Student: What surface does the binder cover? The target is the N-terminal domain of an ATP synthase F1 delta/epsilon subunit from a Bacteroidales bacterium, and the binder is an antibody Fv.

Target: MSIYVELINPTKIIYKGEVDTIWLPGIVSPFQVLPNHAPLLSVLDKGTIKIKINDQFKNFDIDGGIVEVKNNKLRVLID

Starting binder: VH: EVQLEESGGGLVTPGGSLRLSCAASGYNFEFQLMSWVRQTPEKRLEWVAFIISDDLFNSYPDTVKGRFTISRDDAKNTLYLQMSSLQSEDTAMYYCTRGYDLRIDYWGRGTTLTVSS VL: QAVVTQESALTTSPGETVTLTCRSSTGAITKIHSPNWVQEKPDHLFTGLIGAKNKRLAGVPVRFSGSLIGGKAALTITGAQTEDEAIYFCALWINPRWVFGGGTKLTVL

This is the structural model for those sequences.
């Protein structure tokens, strides 16, 4: 089971693909999105997005943004 | 330079339907948070709808939920507002707005909707 | 249900510093509300001034600044000019809704 993720900045898509899970720097507190997560729209703080693909991790430092997730699709608009 | 041009306003009788369009120029339309905001005759601004992704998330206040549908055509750089069951209180100047993230940076010149018998 | 409240009118003079405020019925305004400031000039001309993180839109004069003070959002015009006479709206993100204030009519005499 996976989540299709797009990380987008003002000019381009900086990452896209299927991932196992993603950690997001929520403005209230950090949180994790697993497959079949309920619909969510949340504001992100400055911090690190972490994704897991099989046994590997990728990190993306951000200055903030907004995340939307629904039906195993997740899109982040990064500041 | 970013430009937004609304169209499709007019005179409609109560219960009628109308579709507003907003042509956007400039770059990266598909990455933008787009909204419709209306200014009532009393000069109040009211948010009407926003959309980030056509297939993920859009939102409406209770006053228009079920009657209005926001959508976007990224290939044509166009935002739409389909309105049905129109009532006199929907009379307003309707503005298309655009911003990256949670911003309302750019506004069109507006299009007028009048709902009257 | 949230109500965003602004001063209905303020008067200032050229060269003076004036601060417009914006408060929410739901509590203190913080960065989660992403305060935006918008200017309306005659013939329905709306222009964004200040957006997320109190960042000025490109082309907006440096005399306009946004801040969060005492649980309110604030727009400060340092050295007001006659062309700043306008109506100023604040908008708050109260997830998942935009909520606008009633607007402040600024007169520059």

Tutor: It covers strands bearing hydrophobic I8, L41, V43, I66 and L77, among charged D45, E68, R75 and D79. Binder residues are marked HC or LC for heavy or light chain, and unmarked ones are the target's. Numbering is sequential along each chain. All structures and binding effects here are computed, not measured.

Student: Each design builds on the best so far, the template. How does HC Y100W alter recognition of the target?

Tutor: Predicted recognition improves, making this the template. In CDR-H3, tyrosine hydrogen-bonds to the I8 and I78 backbones and contacts N9, P10 and L77. Tryptophan keeps the I78 bond and lies against I8, N9, P10 and L77. Its broader ring probably covers this patch well enough to outweigh losing the I8 bond and one from HC N28 to P10.

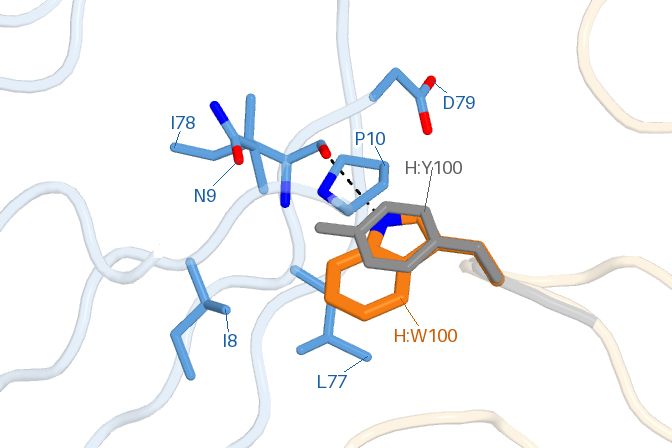
HC Y100W beside I8, P10, L77 and I78, with the old side chain gray, the new one orange and target residues blue. Here and below, any dashes link polar atoms that lie close in one sampled model; the discussion ignores those that don't recur across predictions.

Student: How does predicted affinity change with HC D101S?

Tutor: It rises, and the mutation is carried forward. The aspartate rests on G65, close to the equally negative D79. Serine only grazes G65, I66, L77 and D79, so relief of repulsion is the likely benefit.

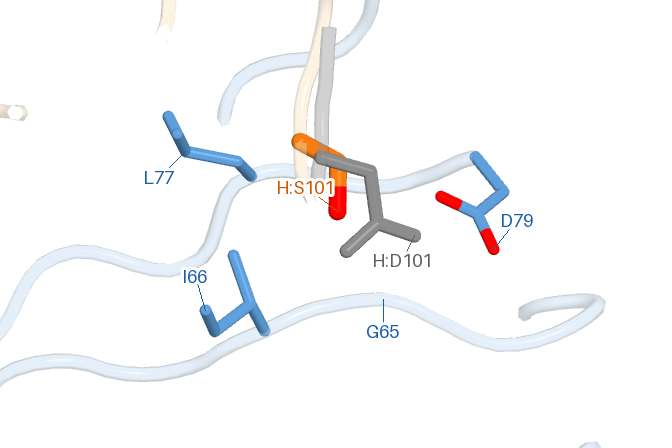
HC D101S with G65, I66, L77 and D79.

Student: What effect does HC S53P/LC N95Y have?

Tutor: Modelled affinity decreases. The CDR-H2 serine loses its hydrogen bonds to E68 and R75, and the CDR-L3 asparagine its bond to the L41 backbone. HC F50 and LC W93 also leave L41. New contacts, including an HC D54 salt bridge to R75, apparently cannot compensate. Either mutation could be responsible.

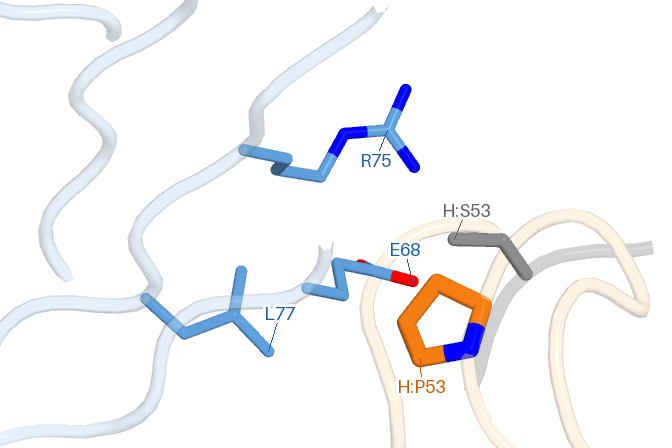
HC S53P with E68, R75 and L77.

Student: How does LC I29V stack up against the template?

Tutor: It is predicted to be roughly level, so the template stays. Neither side chain at this CDR-L1 position makes steady contact with the target.

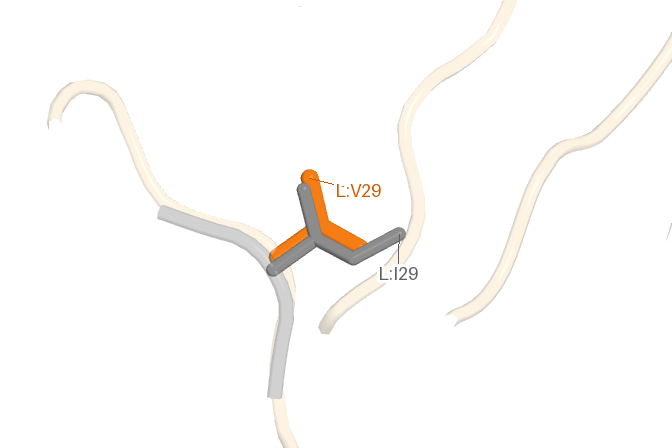
LC I29V, with no target residue near enough to draw.

Student: What happens to affinity with HC F31Y?

Tutor: It holds steady in the prediction. Both rings sit against I8 and R75 from CDR-H1, and the added hydroxyl finds no evident partner.

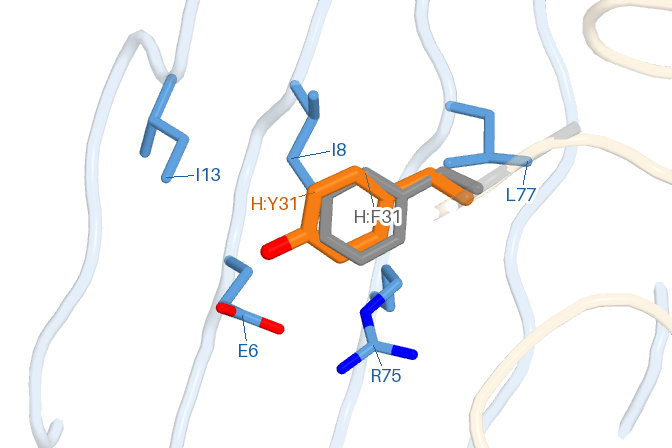
HC F31Y with I8, R75 and their neighbours.

Student: Does HC N28S alter recognition?

Tutor: Predicted recognition is unchanged. This CDR-H1 asparagine has already lost its bond to P10, and serine makes no lasting contact either.

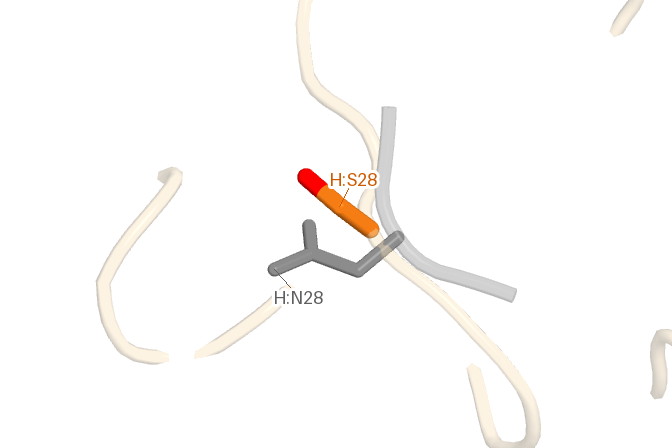
HC N28S, with no target residue within drawing range.

Student: Describe the change in predicted affinity from HC W100L.

Tutor: It falls. Leucine retains only the P10 contact, giving up I8, N9, L77 and the I78 hydrogen bond. Hydrophobicity alone seems insufficient: leucine lacks both the ring's breadth and its hydrogen-bond donor.

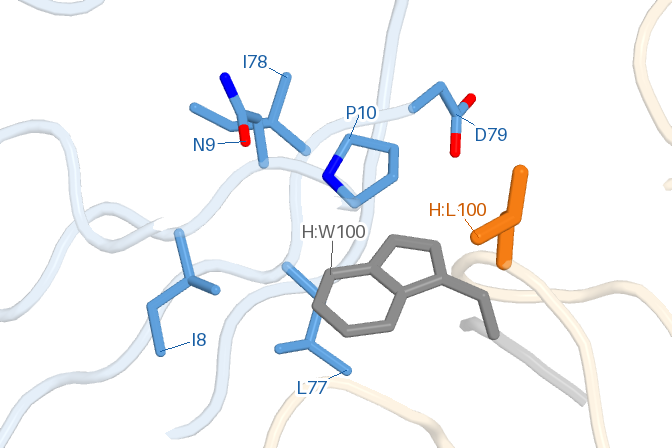
HC W100L with I8, N9, P10, L77 and I78.

Student: Evaluate HC L56Q/W100D.

Tutor: Computed affinity decreases. In CDR-H2, glutamine keeps leucine's contacts with E68 and K70, loses R75, and adds backbone hydrogen bonds to K70 and K73. Aspartate at HC 100 touches only P10. That resembles HC W100L, so I suspect the missing tryptophan, though this pair cannot prove it.

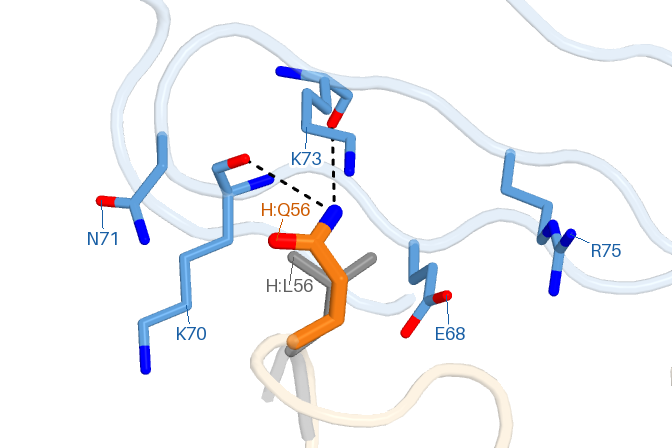
HC L56Q with E68, K70, K73 and R75.

Student: How does HC D55S compare with the template?

Tutor: The prediction puts it about even. This CDR-H2 aspartate merely brushes K70, and serine has no steady partner. HC D54 gains a salt bridge to R75 while HC L56 leaves K70, with no apparent net benefit.

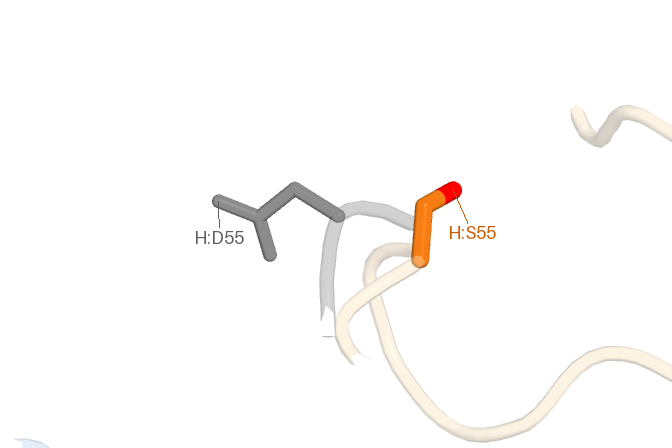
HC D55S, with no target residue close enough to show.

Student: What happens to affinity with HC F31L/LC N95Y?

Tutor: It is predicted to fall. Leucine preserves the contacts with I8 and R75, while tyrosine rests against L41 without asparagine's backbone hydrogen bond. Both designs containing LC N95Y fall behind, which suggests that bond matters, but neither isolates the mutation.

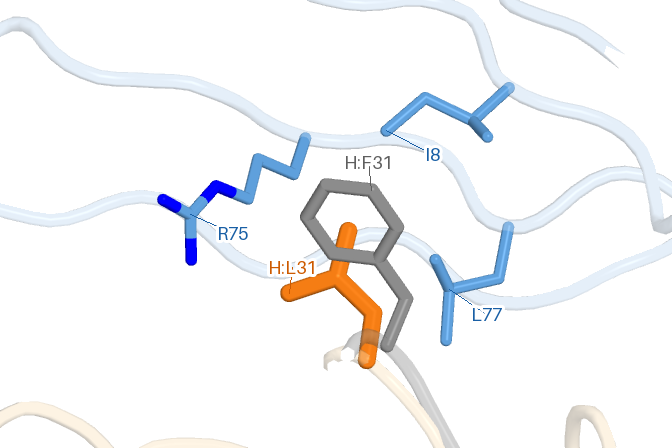
HC F31L with I8, R75 and L77.

Student: How does HC F31Y/L56Q alter recognition?

Tutor: Modelled recognition is unchanged. Tyrosine keeps I8 and R75, and glutamine exchanges contacts with E68 and R75 for a backbone hydrogen bond to K70. Since glutamine is tolerated here, HC W100D looks more like the cause of the earlier decline.

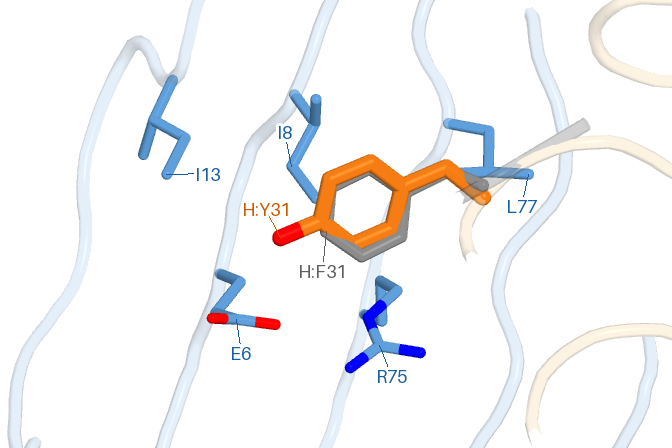
HC F31Y with I8, I13, R75 and L77.

Student: What change comes from HC S101P?

Tutor: Predicted affinity holds steady. Proline sits more closely against G65, L77 and D79 than serine does, without an advantage. Both are uncharged, which fits the idea that removing the aspartate's charge is what counts.

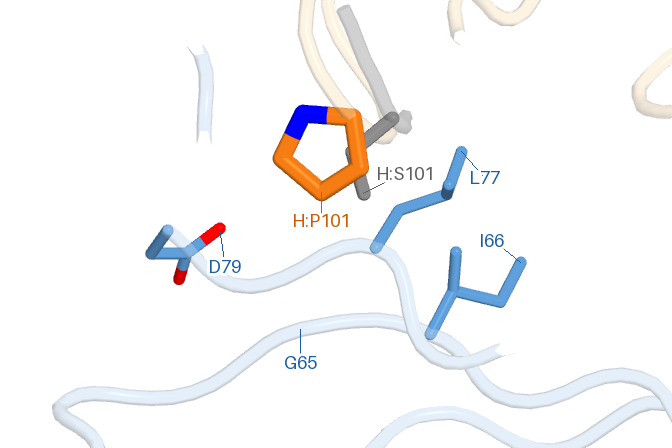
HC S101P with G65, I66, L77 and D79.

Student: Evaluate the effect of HC F57H.

Tutor: There is no discernible effect on computed affinity. This CDR-H2 phenylalanine lies against P39, L40, L41 and E68. Histidine contacts E68 and V69 and hydrogen-bonds to E68 and the L40 backbone. Polar bonds may be offsetting lost hydrophobic contact.

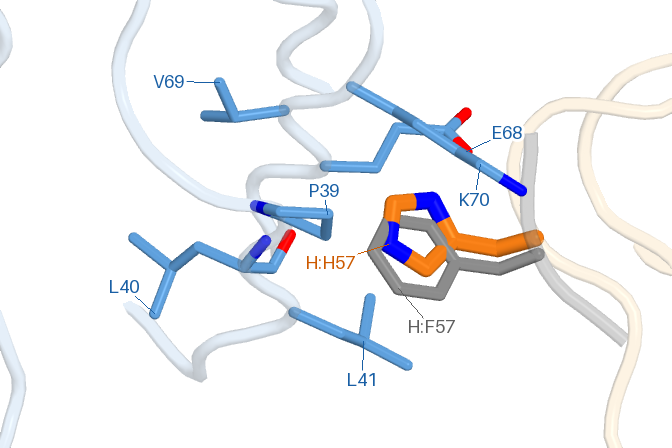
HC F57H with P39, L40, L41, E68 and V69.

Student: How does LC I32G/W93F stack up?

Tutor: It comes out ahead in the prediction and becomes the template. In CDR-L1, isoleucine leans on I27, whereas glycine hardly reaches I27 or V43. In CDR-L3, tryptophan's contact with L41 gives way to phenylalanine's with V43. LC K53 gains contact with D63, while HC F57 loses P39, L40 and E68. Smaller side chains may let the light chain settle better, but the contacts give no clear explanation, and neither mutation can be credited alone.

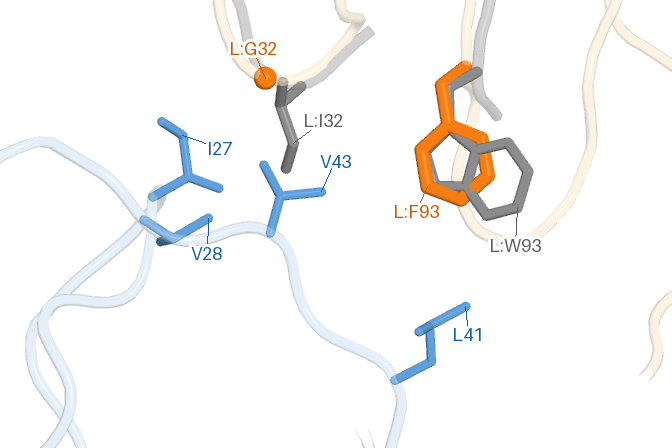
LC I32G/W93F with I27, V28, L41 and V43.

Student: What happens when HC F31Y enters this template?

Tutor: Expected affinity holds steady. Tyrosine again reproduces phenylalanine's contacts with I8 and R75.

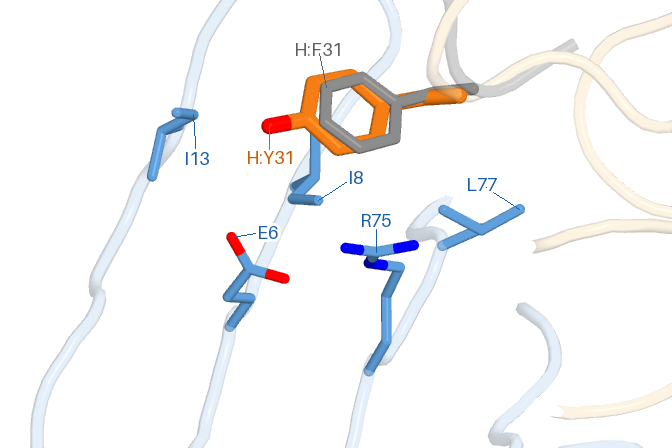
HC F31Y with E6, I8, I13, R75 and L77.

Student: How does HC N28S/F31Y alter recognition?

Tutor: It is unchanged in the prediction, as with each mutation separately. HC 28 still has no steady partner, and the ring keeps I8 and R75.

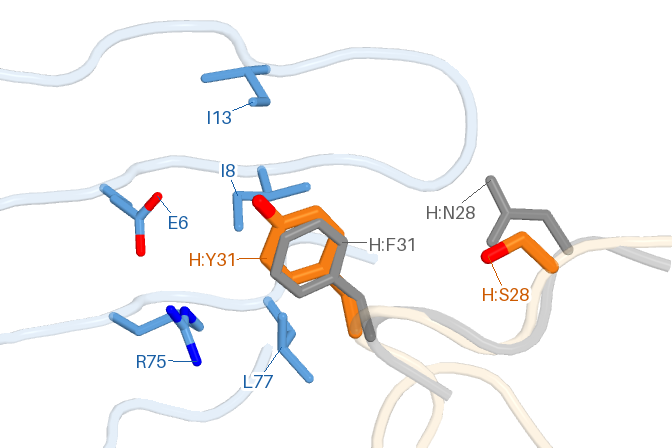
HC N28S/F31Y with I8, R75 and nearby target residues.

Student: Describe the change in predicted affinity from HC F31N.

Tutor: It stays about the same. Asparagine gives up I8 but hydrogen-bonds to R75 and touches L77. An aromatic ring therefore seems dispensable where hydrophobic and charged target residues meet.

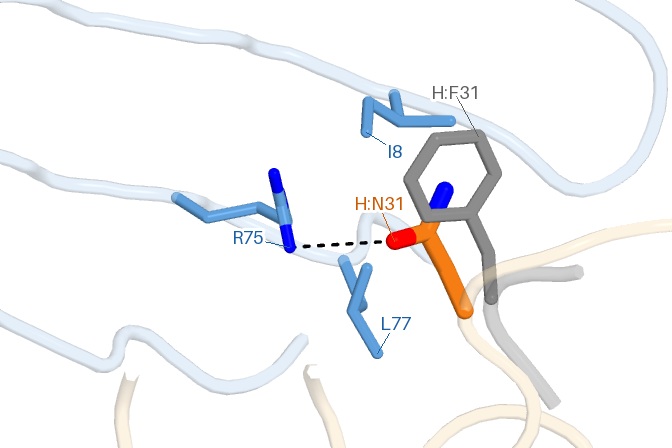
HC F31N with I8, R75 and L77.

Student: Which design is best overall?

Tutor: The one carrying HC Y100W/D101S and LC I32G/W93F. It is predicted to bind far better than the start, with a confidently modelled interface.

Final binder: VH: EVQLEESGGGLVTPGGSLRLSCAASGYNFEFQLMSWVRQTPEKRLEWVAFIISDDLFNSYPDTVKGRFTISRDDAKNTLYLQMSSLQSEDTAMYYCTRGWSLRIDYWGRGTTLTVSS VL: QAVVTQESALTTSPGETVTLTCRSSTGAITKGHSPNWVQEKPDHLFTGLIGAKNKRLAGVPVRFSGSLIGGKAALTITGAQTEDEAIYFCALFINPRWVFGGGTKLTVL

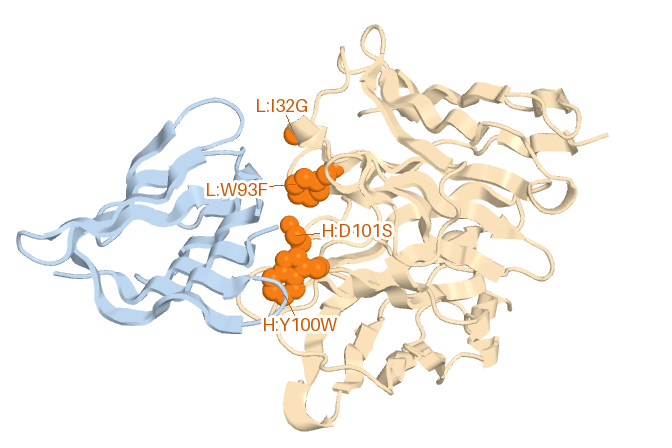
The final complex, with the target pale blue, the binder pale orange and side chains that differ from the start as orange spheres.

Student: What does this target want from a binder?

Tutor: The predictions favor tryptophan at HC 100, spanning I8, N9, P10 and L77 and bonding to the I78 backbone. Beside it, they favor a small uncharged residue at HC 101, where serine hydrogen-bonds to D79 in the final model. They also favor glycine at LC 32 together with phenylalanine at LC 93.

The best design covers L41 with HC F50 and HC F57, and V43 and I66 with HC L102. LC K31 and LC K53 form salt bridges to D45 and D79. Of these binder positions, only HC 57 is varied, and it accepts histidine.

HC S53 and LC N95 appear worth keeping for their hydrogen bonds to R75 and the L41 backbone, although that evidence comes from paired mutations. HC 28, 31, 55 and 56 and LC 29 tolerate some substitution without predicted gain. Above all, the predictions argue against a smaller, nonaromatic side chain at HC 100 and against negative charge beside D79.